The starting design is a 67-residue helical minibinder that rests against an alpha/beta hydrolase, mainly through its first and third helices.

Target sequence: MKISDTDILLVPGYGKTLPGHWLLRWRDKMANARVVKQAELHRPSKKEWLETLVEAVDAAERPVVLVAHSLGCILVAHGAHALKGKIAGAYLVAPSDWDREGLVTEFDGGDFKPIPEHPLPFPAHLVASRDDPYCDYARAEHFAKVWGTTFQYAGAAGHINLESGHGPWPEGMMSFAHFMKKLG

Starting binder: RNPSPEEIVEFLVEEFGSGPTEEARRAKRRPLGNLTEEDFELLADLLKVDADDLARAVEEADRIVNA

Modelled complex:
């Protein structure tokens, strides 16, 4: 599937995505990419975020591919049935394990718990870091297995965010392009 | 809107040259000079640019990154 023939919806995680983050660089450089604008970034509601995500998908004029980071990956998993038949695939980066306690002080995971463990009804690719402070590597492997995704080891890449040095992320960009090619 | 030649070069330099500081991530990164024909085609599609413009931009960015 050609990137130029799709709508790419970028699905952020918990909190503000800082300027320079790879997700926002993709927004600025990929002509068909845009960010799903979620409310209450520090007090997220799965119900509200899913409604916003589904509305953005329904409004797209071209086949949809999702690119999700962190909590955004968990949102896509929760939305699996609502998204069935509506998207061509999902590229999932550094899922955060919100079934674990104490990820952040201000938010306990709310209605994102429990994380769904059934197969995704669309092609998906999961990229995971060995030393992600928000998700043990074995846990990310488990998500790939139960969701039925392909799996990519990113090395010791932290949370694959601006803090871990992932503003420019050429490996991810090329990996995403290869994923897109396989979709169709 | 199509990016200018200068915008394409700047993007490539930033993506492949300014890089993250983490050595393990860099070990898996492909230098611009090692892009395969498939990688080149995918990058042209991703950036929505003409193949000739991309080829010139890749050469210029590679020189800057390896300078």
């Amino acid at each position: 599937m050609k990137i130029s023939d799709t709508d790419i919806l970028l699905v952020p995680g918990y909190g503000k995505t800082l300027p320079g983050h790879w997700l926002l660089r993709w927004r600025d450089k990929m002509a068909n990419a845009r960010v799903v604008k979620q409310a209450e970034l520090h007090r997220p509601s799965k119900k509200e975020w899913l409604e916003t995500l589904v509305e953005a998908v329904d409004a797209a004029e071209r086949p949809v591919v999702l690119v999700a980071h962190s909590l955004g990956c968990i949102l896509v998993a929760h939305g699996a049935h609502a998204l069935k038949g509506k998207i061509a695939g999902a590229y999932l980066v550094a899922p955060s394990d919100w079934d674990r306690e104490g990820l952040v002080t201000e938010f306990d995971g709310g209605d994102f718990k429990p994380i769904p463990e059934h197969p995704l009804p669309f092609p998906a690719h999961l990229v995971a870091s060995r030393d992600d402070p928000y998700c043990d590597y074995a846990r990310a492997e488990h998500f790939a297995k139960v969701w039925g995704t392909t799996f990519q080891y990113a090395g010791a890449a932290g949370h694959i965010n601006l803090e871990s040095g992932h503003g420019p992320w050429p490996e991810g960009m090329m990996s995403f392009a290869h994923f897109m090619k396989k979709l169709g | 809107r199509n990016p200018s030649p200068e915008e394409i070069v700047e993007f490539l330099v930033e993506e492949f040259g300014s890089g993250p500081t983490e050595e393990a991530r860099r070990a898996k990164r492909r230098p611009l000079g090692n892009l395969t024909e498939e990688d080149f085609e995918l990058l042209a599609d991703l950036l929505k640019v003409d193949a000739d413009d991309l080829a010139r931009a890749v050469e210029e960015a590679d020189r800057i990154v390896n300078a």

On the binder's first helix, E14 and E15 form salt bridges with target R25, while F11 and F16 lie against target K29, M173 and P170. The third helix runs from target M174, H178 and K181 across to the target's N-terminus. All structures and outcomes here are computed predictions, unchecked by experiment. Each mutant changes the binder and is compared with the parent sequence, meaning the best design so far.

Does the E15->I mutant have less predicted affinity than the parent sequence? Yes, it has less. Besides pairing with target R25, the glutamate hydrogen-bonds to the backbone of target W169 and touches P168 and M173. An isoleucine side chain cannot supply those polar interactions, which may be why the mutant has no reliable bound pose.

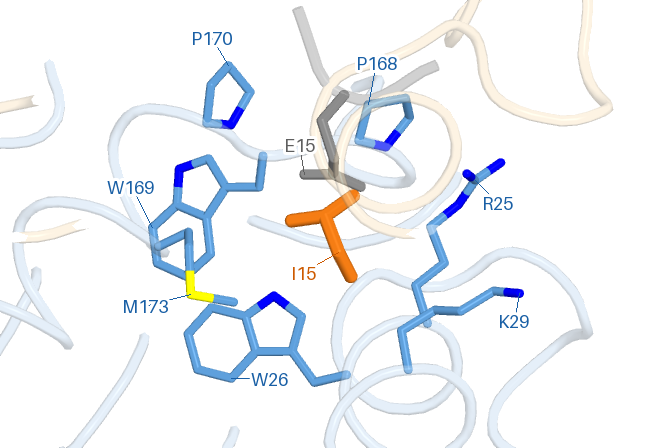
E15->I near target R25, W169 and M173, with the old side chain gray, the new one orange and target residues blue. In every panel, a dashed line is a polar contact in that particular model; a bond that most other predictions lack is treated as absent in the text.

How does R25->K compare with the parent sequence in predicted affinity? It matches closely. This is the binder's own R25, on its second helix. The pose shifts, but neither arginine nor lysine keeps hold of the target.

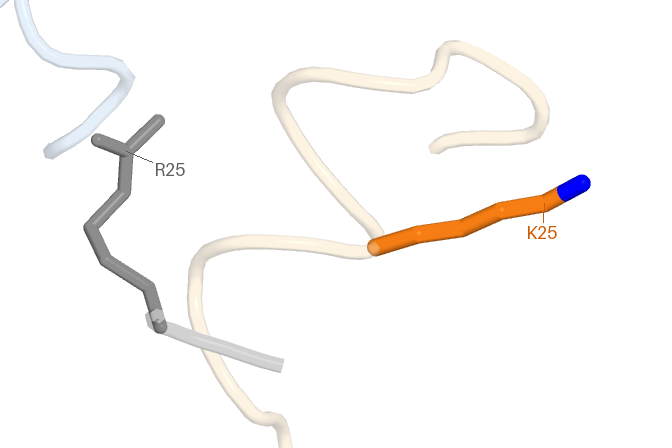
Binder R25->K, with the old binder laid onto the new pose and no target residue close enough to draw.

Suppose we swap in E22->P: is that an upgrade for predicted binding? No, more of a wash. Neither residue makes lasting contact with the target. Proline often disrupts helices, but is probably tolerated this near the start of one.

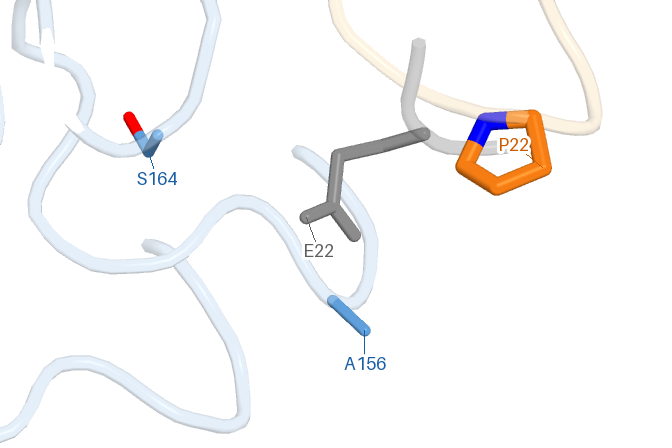
E22->P, shown with target A156 and S164.

Is L46->R expected to cost affinity? Yes, it is. The leucine, on the third helix, nestles against target I3, M30 and M173, whereas the arginine mutant cannot be placed with confidence. A long, charged side chain is probably a poor fit for this hydrophobic patch.

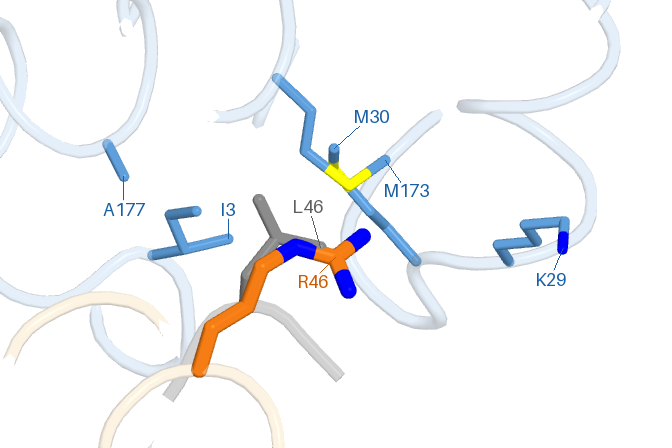
L46->R among target I3, M30 and M173.

Where does E14->S stand against the parent sequence? Its modelled affinity is about level. The salt bridge to target R25 becomes a hydrogen bond from serine, suggesting that a neutral polar group is enough at this position.

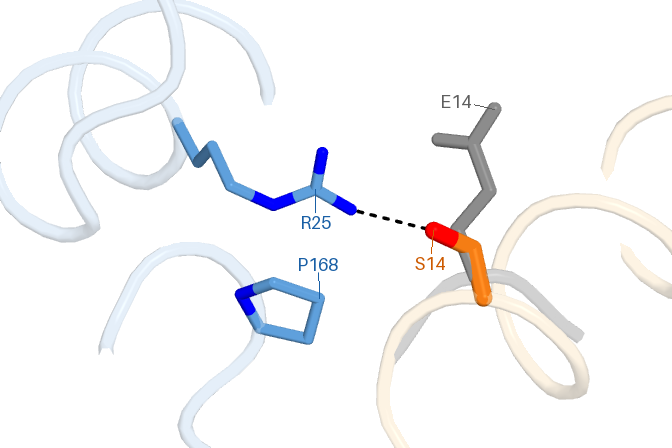
E14->S beside target R25 and P168.

Would R25->Q improve predicted binding? No, it makes little difference. Glutamine, like the binder arginine it replaces, finds no regular partner on the target. Elsewhere, binder E15 loses touch with target M173 at no evident cost.

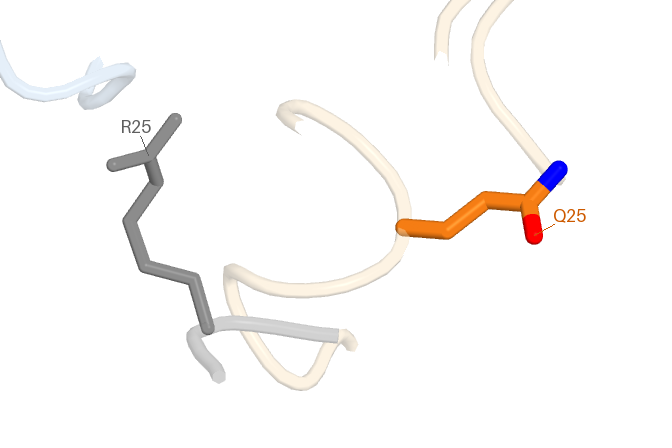
Binder R25->Q, with the old binder overlaid on the new pose and no target residue in range.

Does the D45->L mutant retain less predicted affinity? No, about the same. On the third helix, aspartate touches target K2 and I3 and hydrogen-bonds to the I3 and S4 backbone and the S4 side chain. Leucine keeps only the packing against I3.

The pose also shifts: binder L43, L46 and L47 pick up target M173, F176 and K29 respectively, while binder E15 and L46 leave M173. The new packing may offset the lost hydrogen bonds.

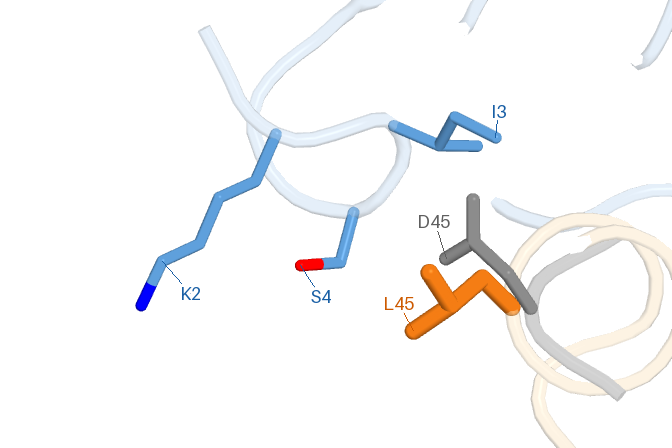
D45->L next to target K2, I3 and S4.

How does E15->L measure up in predicted affinity? It falls short of the parent sequence, and no trustworthy pose emerges. Leucine suits a helix better than isoleucine does, so their shared problem is more likely the loss of glutamate's bonds to target R25 and W169.

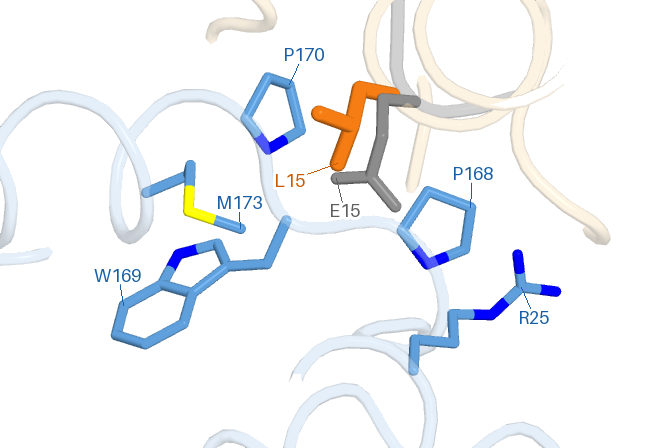
E15->L with target R25, P168, W169 and M173.

If we put in D39->I, is that a step up for predicted binding? No, a step down. This third-helix aspartate rests on target M174 and hydrogen-bonds to H178, and with isoleucine the binder's placement becomes uncertain. A hydrophobic residue might seem a good neighbour for methionine, but the bond to histidine may matter more.

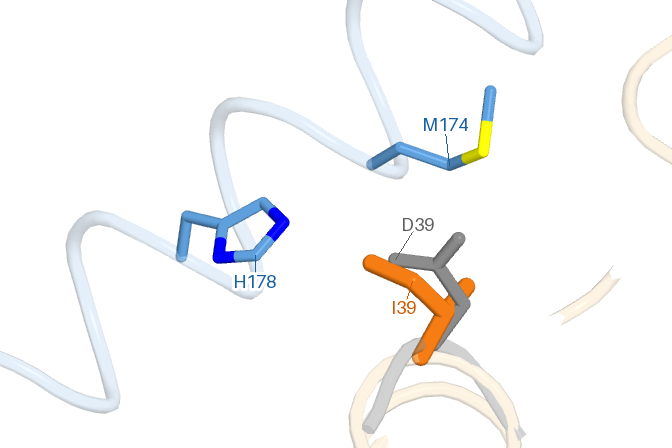
D39->I facing target M174 and H178.

Is E15->K predicted to bind more weakly than the parent sequence? Yes, and again there is no dependable pose. Lysine brings a positive charge to where glutamate pairs with target R25. Together with the isoleucine and leucine mutants, this suggests that the site needs an acidic group able to accept hydrogen bonds.

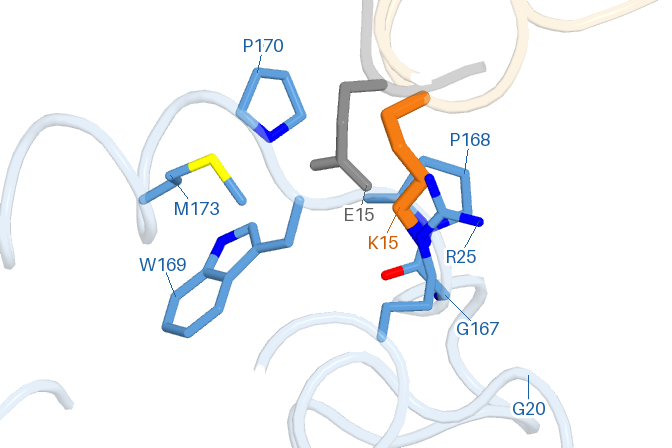
E15->K laid onto the earlier design's pose, near target R25, P168 and W169.

How does K28->R compare in modelled affinity? It outperforms the parent sequence. Lysine, on the second helix, simply lies against target E171. Arginine keeps that contact, forms a salt bridge with E171, packs against P170 and hydrogen-bonds to the P168 backbone, although binder E15 slips off target M173.

Arginine's broad guanidinium group can donate hydrogen bonds in several directions, which plausibly explains the gain. R28 is carried forward in the parent sequence.

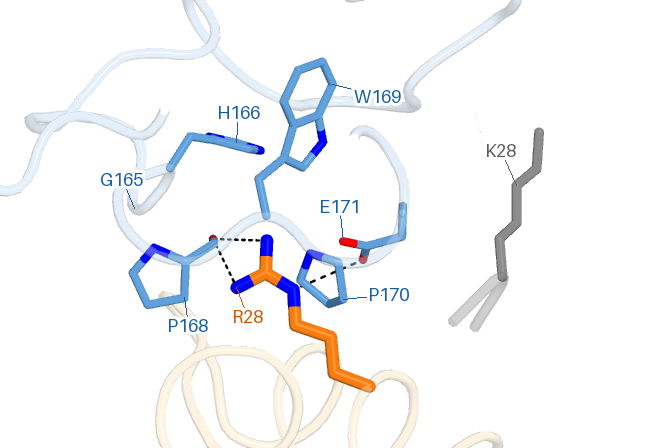
K28->R near target P168, P170 and E171, with the old binder laid onto the new pose.

Suppose we add R1->K: does predicted binding benefit? No, it is a wash. At the binder's N-terminus, neither side chain engages the target consistently.

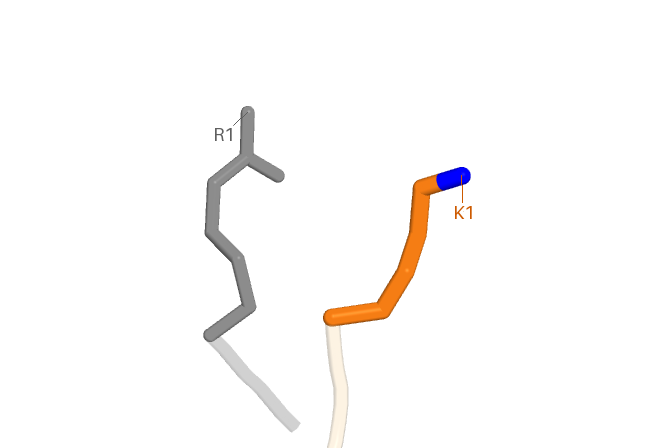
R1->K, with the old binder superposed on the new pose and no target residue near enough to show.

Does the P31->M mutant hold less predicted affinity than the parent sequence? No, it holds far more. Proline at this second-helix position has no stable contact, while methionine reaches target P170 and E171, which binder R28 also touches.

The flexible, nonpolar side chain probably buries more of that surface, and removing proline may also help the helix. This mutant cannot separate the two effects. M31 joins R28 in the parent sequence.

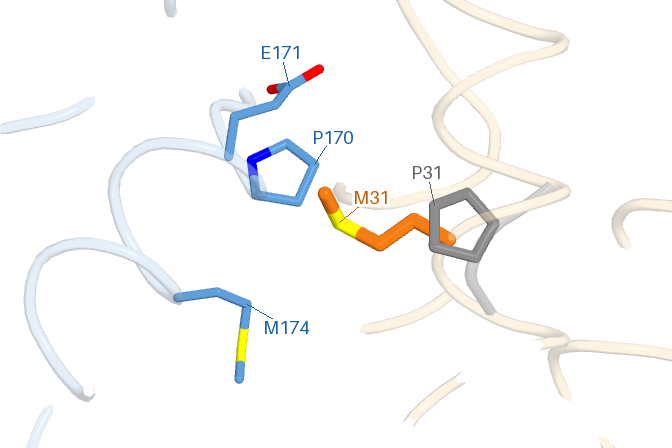
P31->M beside target P170, E171 and M174.

How does F40->I fare against this new parent sequence? Predicted affinity is much the same. Neither third-helix residue settles against the target. Elsewhere, binder E15 regains target M173 and binder L46 meets target F176, while binder E38 leaves target H178, with no clear net effect.

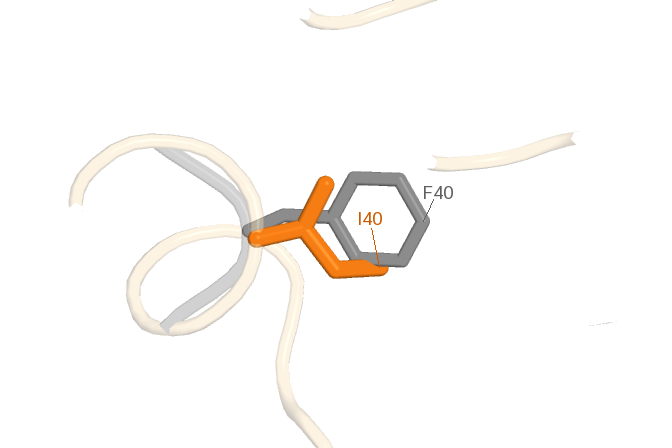
F40->I, with no target residue close enough to draw.

Would P3->M be an upgrade for predicted binding? No, it comes out even. Methionine in the binder's opening loop reaches target K29, where proline has no lasting contact. The contacts alone do not explain why this addition brings no gain.

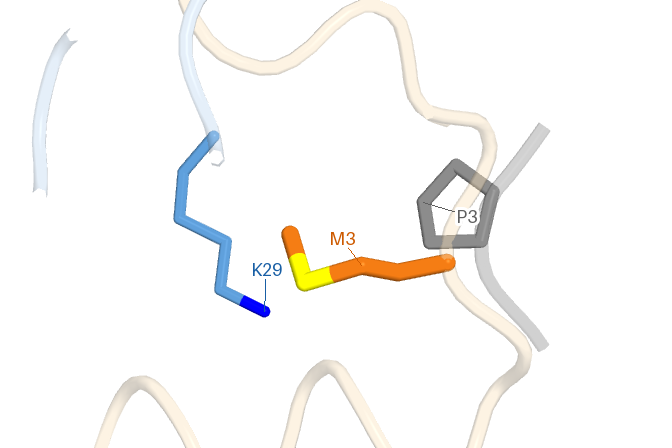
P3->M next to target K29.

Is K48->G expected to lose affinity? No, it retains about the same. The lysine, in a loop after the third helix, leans on target A31, which glycine only grazes. That contact appears to contribute little.

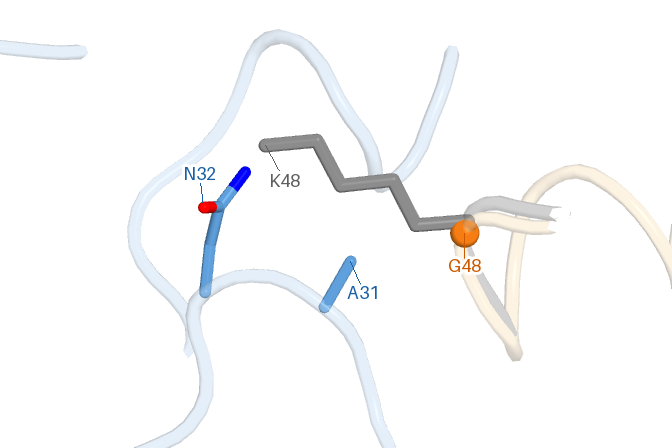
K48->G near target A31 and N32.

How does R1->K compare now that the parent sequence includes M31? Once more, predicted affinity matches closely. Neither arginine nor lysine has a persistent target contact, and the mutation is not kept.

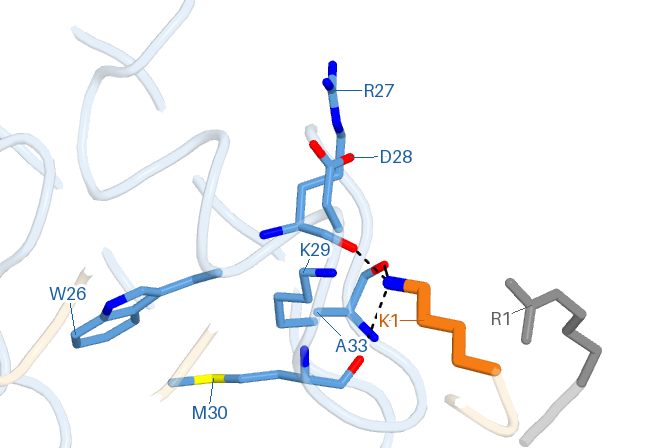
R1->K, shown with target residues including W26, D28 and K29.

The best design overall carries K28->R/P31->M and is predicted to bind far better than the starting design, with a confidently modelled interface.

Final binder: RNPSPEEIVEFLVEEFGSGPTEEARRARRRMLGNLTEEDFELLADLLKVDADDLARAVEEADRIVNA

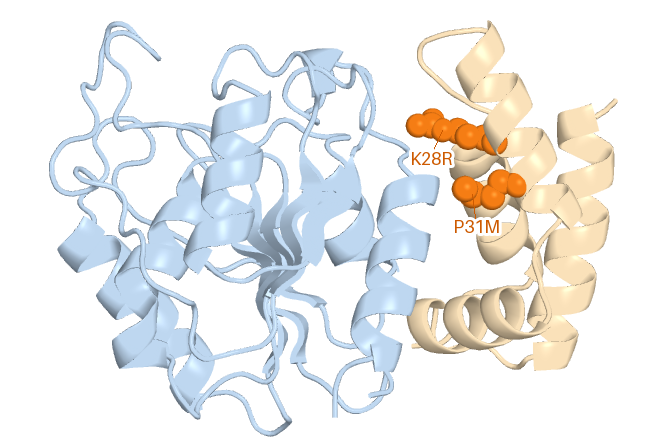
The final complex, with the target pale blue, the binder pale orange and the side chains from K28->R/P31->M as orange spheres.

Against this target, the predictions favor a binder that grips the stretch from target P168 to E171. Arginine at binder position 28 links the target's backbone to its E171 side chain, and methionine at 31 adds packing alongside. They also favor keeping glutamate at 15 for target R25 and the W169 backbone, aspartate at 39 for target H178, and leucine at 46 for the patch of target I3, M30 and M173. Binder F11, F16, L42 and L43 supply further hydrophobic packing, though no mutant tests them.

Binder positions 1, 3, 14, 22, 25, 40, 45 and 48 tolerate the mutations tried without clear benefit. The changes to avoid, as modelled, are those that mismatch the chemistry of the anchoring sites: a hydrophobic or positive side chain at 15, a hydrophobic one such as isoleucine at 39, and a charged one such as arginine at 46.